The starting design is a 63-residue minibinder that sits with its first helix, a loop and the adjoining strand against a JAB domain-containing protein from Cyanophyceae. All structures and outcomes here are computed, not measured.

Target: MLLNHSIVKSELAQDFSPGYLWAGNGIFRSVSRTEFNATIAHSLVTTPGLTKLSPNFELLVPQVPQDKVKGIIDRINQYPNLEQLFYLYWRGAGWEVICPEQECTPTSCISLEQHPEPAAIEIHSHGSMGAFFSSTDNREENGCRISTVIGRSKGQLEIVSRVCAHGLFLDVASDQVYQNINSYCRHVIPF

Starting binder: MLKIIFLDNGEKHVEIIVDGKKISVKLALPEISKEDMKEPLKHILAIYGIDADKYDVDIEYVN

Computed backbone of the complex, before any changes:
């Protein structure tokens, strides 16, 4: 039997139902938004008599279409030594890709624009570095979204993706999110 | 003092009281023994920044 507990705080807002699930093999965080559902392990601990859970990710909207993916890749290739930042929004009928006005270096990119809604997907490139999530990425990924890093190793583009939810992370295969991404990028298994 | 109260007045939930402050958690629980609760409780309280090892645990069932 699955047992749930809810943590109700005034600052968690009623529009967001982040729940902690108490299962036989651990405590999990369940998150839901228009674009995806995820169940992410918070901690692993045995509780006899409770049903076990597995981590899970489900995209609830169509994948990012190949033409949008190609546009992102083309921009990354235009700036092969700089980080580039992209925001992707689901607009009910399709994905919108925004490349905001930004300051970019070989190791950072910072949006110069304010955006009223948190994006469902954030992508940044690593210039000439491989695809990985840095400790800075871990500290900055506080919301609830899909995060993707596109890097380069020996001339080959690499990609890694995860769901982040309030300081918890779940690795996600990038081809669950991006249509035909294997035509452009090799998947990296997160370390 | 850490006090855990299991309440069953038509809806099961757990009240956790730490030094006179109350944290309420709604659970659909079977009965869980004090021994079986000890380790999971550490992780639950850690979400609130509370170190369960610093307290004596008192469990109460209220019908």
């Amino acid at each position: 039997m699955l047992l749930n507990h809810s943590i109700v705080k005034s600052e968690l807002a009623q529009d967001f139902s982040p729940g902690y699930l108490w299962a036989g093999n651990g405590i999990f965080r369940s998150v839901s938004r228009t674009e995806f559902n995820a169940t992410i392990a918070h901690s692993l601990v045995t509780t006899p008599g409770l049903t076990k859970l597995s981590p899970n990710f489900e995209l609830l909207v169509p994948q990012v279409p190949q033409d949008k993916v190609k546009g992102i890749i083309d921009r990354i290739n235009q700036y092969p030594n700089l980080e580039q930042l992209f925001y992707l929004y689901w607009r009910g009928a399709g994905w919108e890709v925004i490349c905001p006005e930004q300051e970019c270096t070989p190791t950072s990119c910072i949006s110069l624009e304010q955006h009223p809604e948190p994006a469902a997907i954030e992508i940044h490139s690593h210039g000439s570095m491989g695809a990985f999530f840095s400790s800075t990425d871990n500290r900055e990924e506080n919301g609830c979204r899909i995060s993707t890093v596109i890097g380069r190793s020996k001339g080959q583009l690499e990609i890694v993706s995860r769901v982040c939810a309030h300081g918890l992370f779940l690795d996600v295969a990038s081809d669950q999110v991006y249509q035909n991404i294997n035509s452009y990028c090799r998947h990296v298994i997160p370390f | 003092m850490l006090k855990i109260i299991f309440l069953d007045n038509g809806e099961k939930h757990v009240e956790i009281i730490v030094d006179g402050k109350k944290i309420s958690v709604k659970l659909a629980l079977p009965e869980i023994s004090k021994e079986d609760m000890k380790e999971p409780l550490k992780h639950i309280l850690a979400i609130y920044g509370i170190d369960a090892d610093k307290y004596d645990v008192d469990i109460e069932y209220v019908n």

Binder residues L27, L29, I32, M37, P40 and I44 gather around the target's W22. Along the helix, binder H43 hydrogen-bonds to target S43, and binder I47 rests against target Y20 and H42. Each variant modifies the binder and is compared with the best design so far, initially this one.

Problem. With A28→G/E39→Y, would the binder be predicted to hold the target more firmly?

Solution. No, about as firmly as before. Binder G28 gains a backbone hydrogen bond to target H5, and Y39 lies against target T47 and P48, whereas E39 met V45. The binder moves, and its P30, D36 and P40 lose target L50, P48 and W22, respectively. Gains and losses may cancel, and the starting design stays.

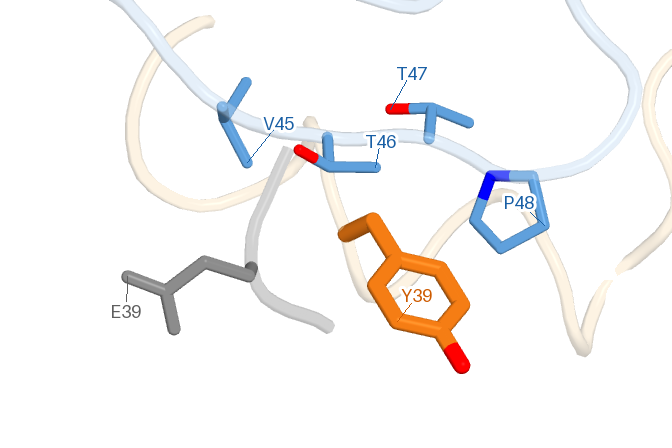
E39→Y beside target V45, T46, T47 and P48, with the old side chain gray, the new one orange and target residues blue. In every panel, a dashed line is a polar contact in that particular model; the discussion ignores those that don't recur across predictions.

Problem. Is the K26→N/I32→V variant a stronger predicted binder than the best design so far?

Solution. No, roughly equivalent. Binder position 26 only grazes the target either way. The shorter V32 trades target W22 for T47, and binder L29 also leaves W22. This edge of the cluster seems to tolerate rearrangement. Neither change is kept.

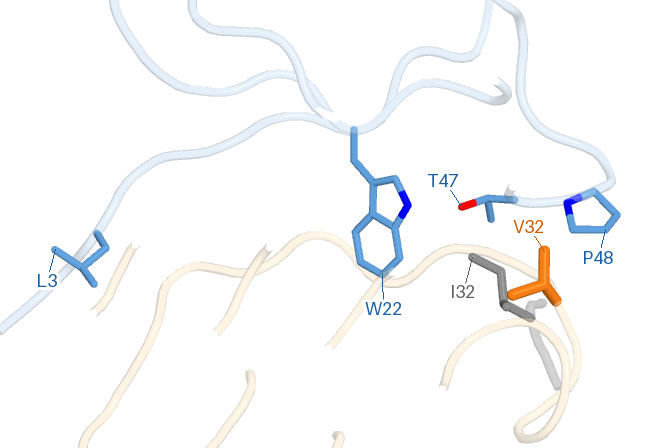
I32→V with target L3, W22, T47 and P48.

Problem. After S24→A/L27→V, does predicted binding go down?

Solution. No, it stays about level. Binder position 24 has no lasting target contact in either form. L27 lay against target H5 and W22, but the smaller valine only brushes H5. As the binder resettles, its P30 gains target G49 and its E39 loses V45. The starting design remains.

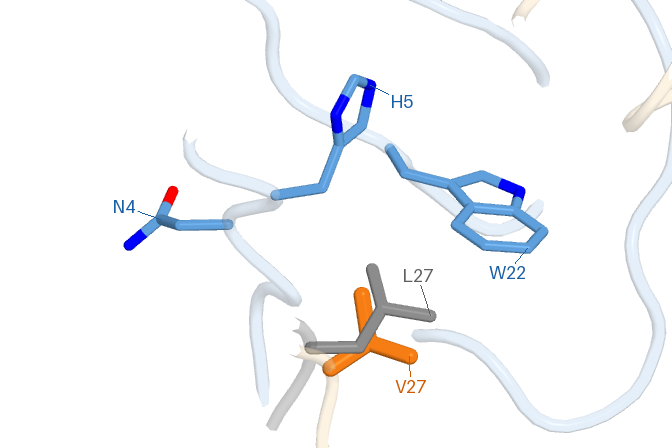
L27→V with target N4, H5 and W22.

Problem. Which word fits the predicted binding of P30→S/E39→K: stronger or weaker?

Solution. Weaker. Binder P30 touched target L50 and E39 touched V45, but the variant cannot be placed reliably, so its contacts are unknown. Serine frees the loop's backbone and lysine reverses a charge; either might matter. The pair is dropped.

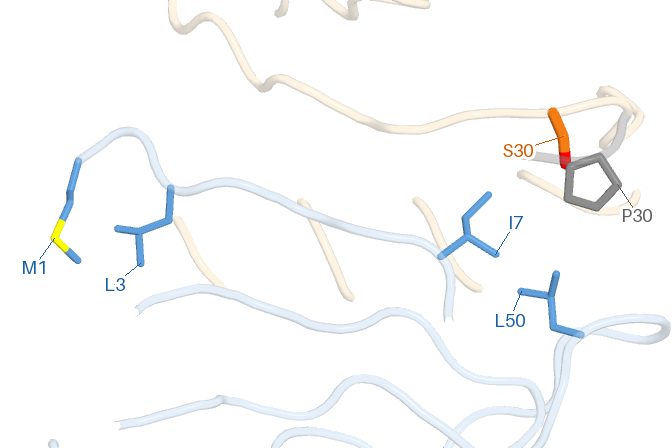
P30→S with target M1, L3, I7 and L50.

Problem. If we introduce D8→Y/V14→L, does predicted binding fall?

Solution. No, it rises. Neither binder position holds a steady target contact before or after. The binder moves, its L29 gaining target L50 and its E39 losing V45. The contacts do not clearly explain the improvement, but both changes are carried forward.

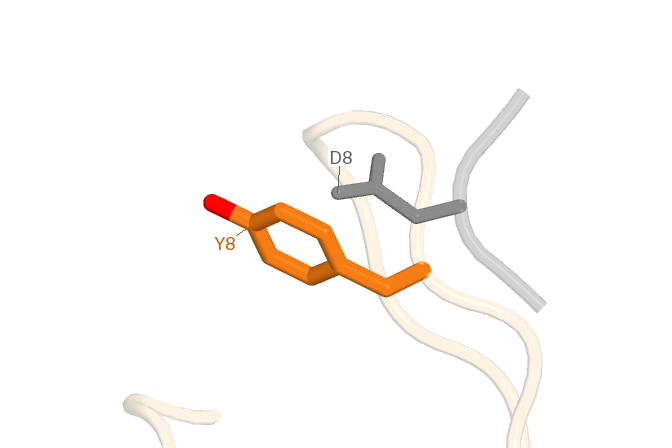
D8→Y, with the old binder laid onto the new pose and no target residue near enough to draw.

Problem. Would P40→I/I47→Q give the binder a firmer predicted hold?

Solution. No, a far looser one, with no dependable placement. Binder P40 nestled among target W22, V45 and T47, while I47 met Y20 and H42. A branched side chain may crowd the first site, and a polar amide may suit the aromatic rings of the second poorly. Both changes are discarded.

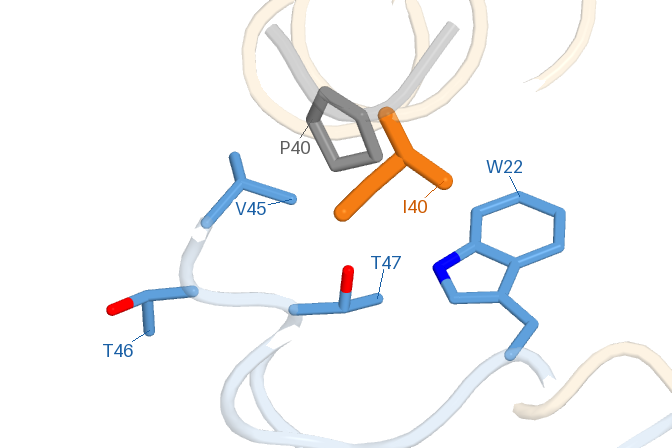
P40→I with target W22, V45, T46 and T47, the variant laid onto the earlier pose.

Problem. Is L29→I/I47→F predicted to bind more strongly than the best design so far?

Solution. No, far more weakly, and where it sits is uncertain. Binder L29 touched target W22 and L50, and I47 touched Y20 and H42. Both replacements are hydrophobic, which suggests that shape matters at one or both sites. Neither is retained.

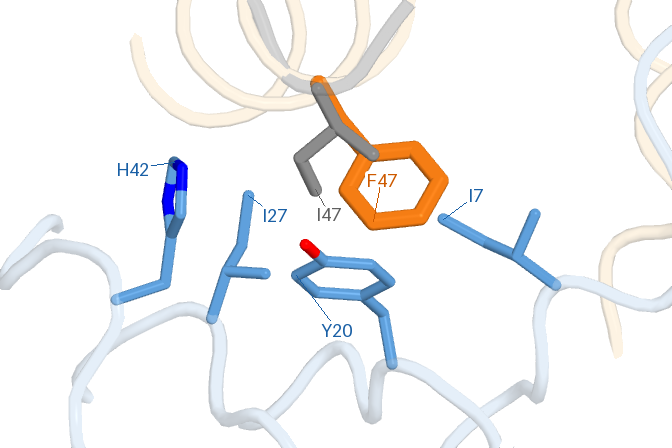
I47→F with target I7, Y20, I27 and H42, the variant laid onto the earlier pose.

Problem. Following L27→H/I47→N, is binding expected to decline?

Solution. Yes, sharply, and no trustworthy arrangement emerges. Polar groups replace the hydrocarbon that binder L27 offered target W22 and I47 offered Y20 and H42. Burying such groups without hydrogen-bond partners is costly, a possible reason for the loss. The variant is set aside.

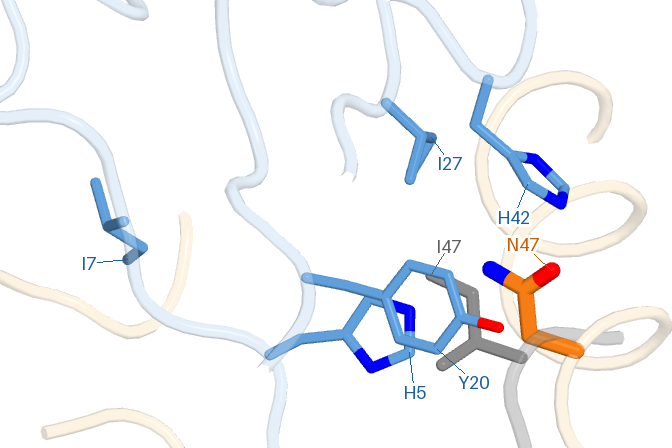
I47→N with target H5, I7, Y20, I27 and H42.

Problem. Stronger or weaker: which describes the modelled binding of L27→F/M37→E?

Solution. Much weaker, with its position on the target unresolved. Binder L27 and M37 both leaned on target W22. Phenylalanine may be too bulky there, or glutamate's charge unwelcome beside the indole ring; the pair cannot tell us which. The best design so far stands.

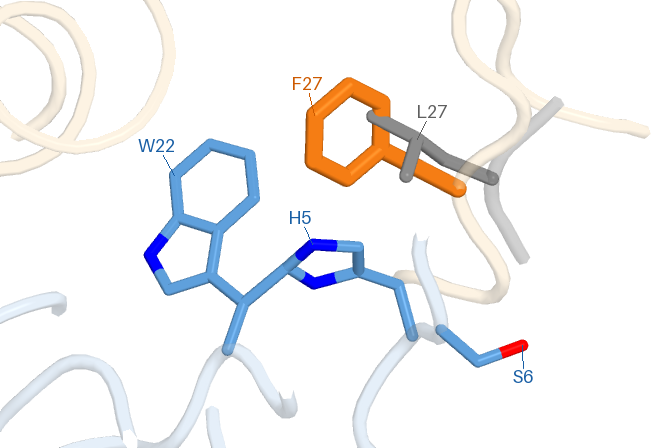
L27→F with target H5, S6 and W22, the variant laid onto the earlier pose.

Problem. If we make H43→G/Y48→A, does computed binding go down?

Solution. Yes, it drops. Binder H43 hydrogen-bonded to target S43 and rested on S43 and V45, whereas glycine only skims I27, H42 and S43. Binder Y48 gives up a faint touch on target L12. As the binder moves, its F6 and L14 reach target W22, but L27 loses W22 and L29 loses L50. The missing histidine is a plausible cause, though glycine can also loosen a helix. Neither change is kept.

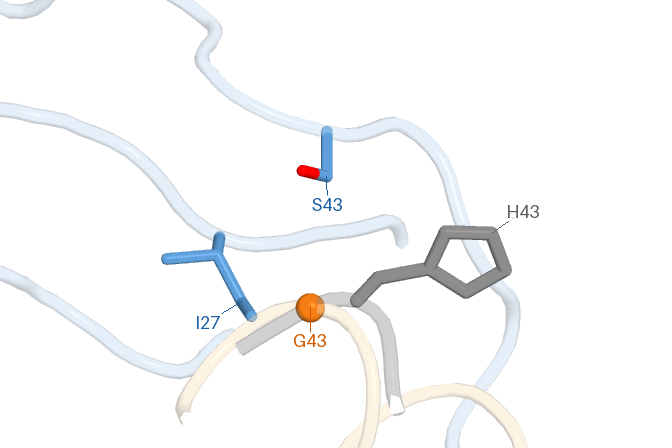
H43→G with target I27 and S43, the old binder laid onto the new pose.

Problem. Given L27→V/P40→S, would the binder be expected to grip more tightly?

Solution. No, far less tightly, and it cannot be reliably positioned. Binder L27 and P40 both met target W22, with P40 also against V45 and T47. Since L27→V was tolerated earlier, suspicion falls on the polar serine, although the background and partner change differ. The pair is dropped.

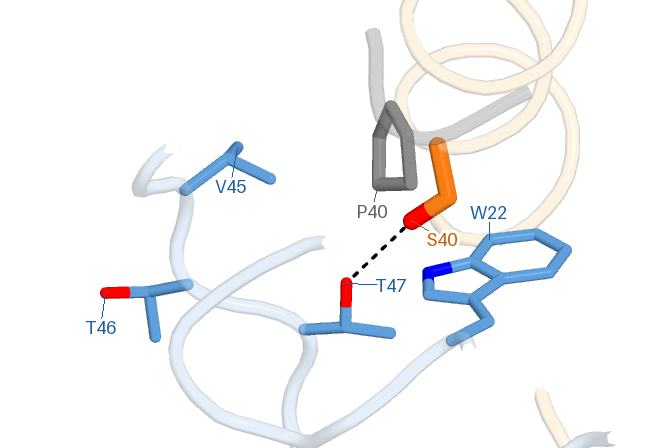
P40→S with target W22, V45, T46 and T47.

Problem. Is I32→M/I47→M a stronger predicted binder than the best design so far?

Solution. No, a far weaker one, with no credible placement. In the best design so far, binder I32 meets target T47, and I47 meets Y20 and H42. Methionine is nonpolar but longer and more flexible, so it may not reproduce isoleucine's compact fit. Both isoleucines stay.

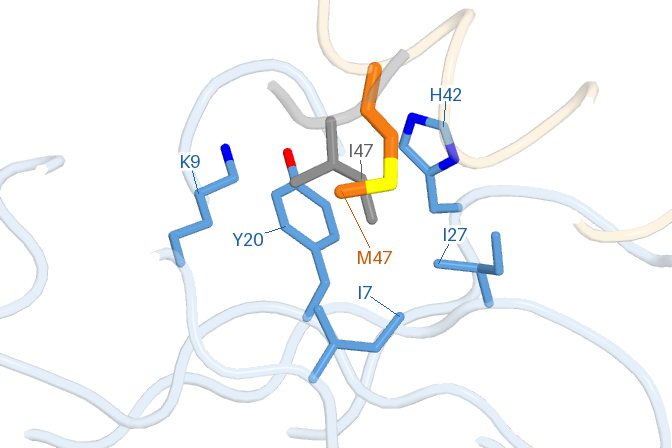
I47→M with target I7, K9, Y20, I27 and H42.

Problem. Does K22→Y/M37→V lower predicted binding?

Solution. No, it stays about level. Binder position 22 makes no lasting target contact, and V37 touches target W22 as methionine did, so a smaller hydrophobic residue seems adequate. The binder adjusts, bringing its E39 to target V45 and its Y48 to S17. The changes are not carried forward.

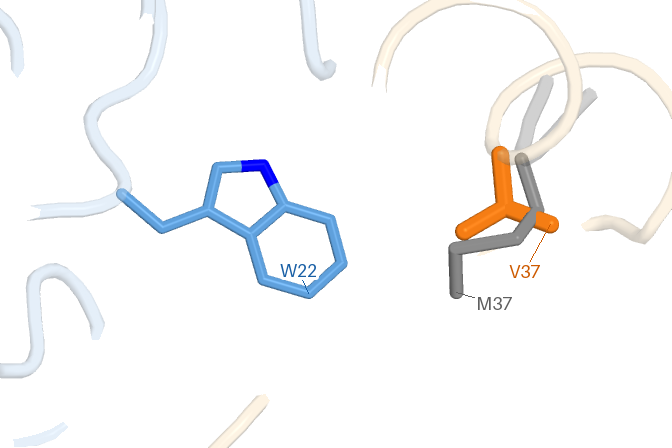
M37→V with target W22, the old binder laid onto the new pose.

Problem. Pick the word for the predicted binding of P40→N/I47→H: stronger or weaker?

Solution. Weaker by far, with the binder's placement in doubt. Binder P40, against target W22, V45 and T47, and I47, against Y20 and H42, both give way to polar residues of different shape. That probably spoils a close nonpolar fit at one or both sites. The variant is discarded.

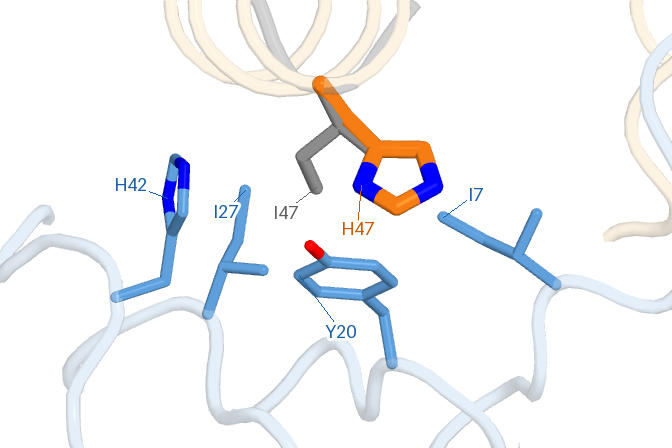
I47→H with target I7, Y20, I27 and H42, the variant laid onto the earlier pose.

Problem. If we introduce P30→S/E39→R, does predicted binding drop?

Solution. No, it rises greatly, and both changes are kept. Binder S30 gives up proline's contact with target L50, while R39 lies against V45, which glutamate only grazed. The binder repositions: its I4 gains target H5 and its F6 gains H5 and S6, while L29 loses L50 and I44 loses W22. Recruiting the binder's first strand may explain the gain. P30→S fared worse alongside E39→K, but that variant also lacked D8→Y/V14→L, so arginine alone cannot take the credit.

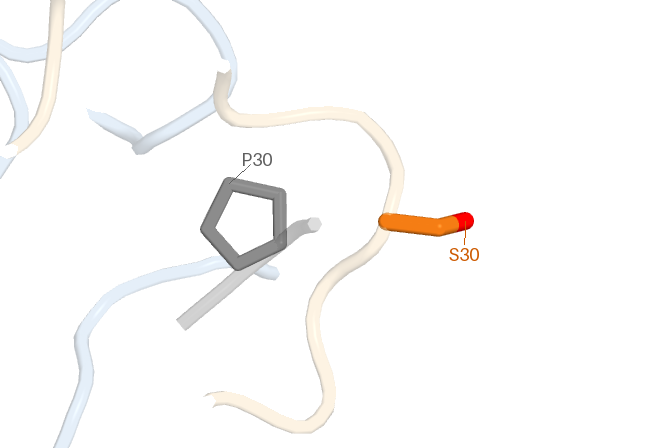
P30→S, with the old binder laid onto the new pose and no target residue within drawing range.

Problem. With K3→E/H13→G, would the modelled hold on the target be firmer?

Solution. Yes, firmer. Binder E3 brushes target L2, where lysine had no steady contact, and G13 only grazes target I7, which histidine lay against. Binder F6 gains target Y20, Y8 gains I7 and E31 gains K9, while I4 loses H5 and L29 loses K9. Removing histidine's bulk may let the first strand settle closer, though its effect is not isolated. Both changes are carried forward.

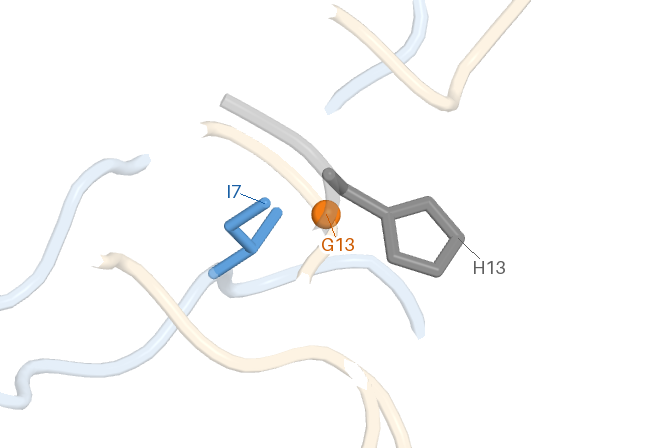
H13→G with target I7.

The best design overall carries K3→E/D8→Y/H13→G/V14→L/P30→S/E39→R. Its predicted binding is far better than the start's, and its interface is modelled with confidence.

Final binder: MLEIIFLYNGEKGLEIIVDGKKISVKLALSEISKEDMKRPLKHILAIYGIDADKYDVDIEYVN

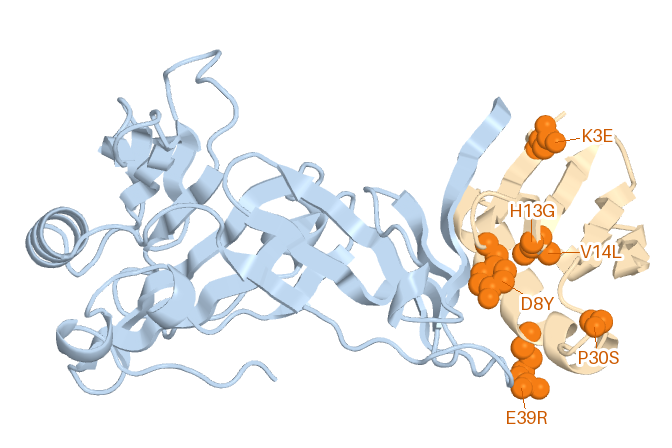
The final complex, with the target pale blue, the binder pale orange and side chains that differ from the start as orange spheres.

The predictions favor a nonpolar cradle for target W22, formed here by binder F6, L14, L27, I32, M37 and P40. They also favor a strand alongside the target's own: binder L7 makes backbone hydrogen bonds with target H5 and I7, while the aromatic F6 spreads across H5, S6, I7, Y20 and W22. Nearby, binder Y8 meets target I7 and K9, the acidic E31 forms a salt bridge with K9, and Y48 hydrogen-bonds to H5.

On the binder's helix, they favor compact P40 against target W22, V45 and T47, hydrogen-bonding H43 at target S43, and branched, nonpolar I47 against target Y20 and H42, with R39 beside V45 and I44 on target I27. Every variant replacing P40 or I47 fares far worse, even with hydrophobic substitutes, although each carries another change too. Valine can be tolerated at binder positions 27, 32 and 37. The predictions argue against reshaping positions 40 and 47, stripping the side chain from 43, or putting polar or charged groups into the cradle around target W22.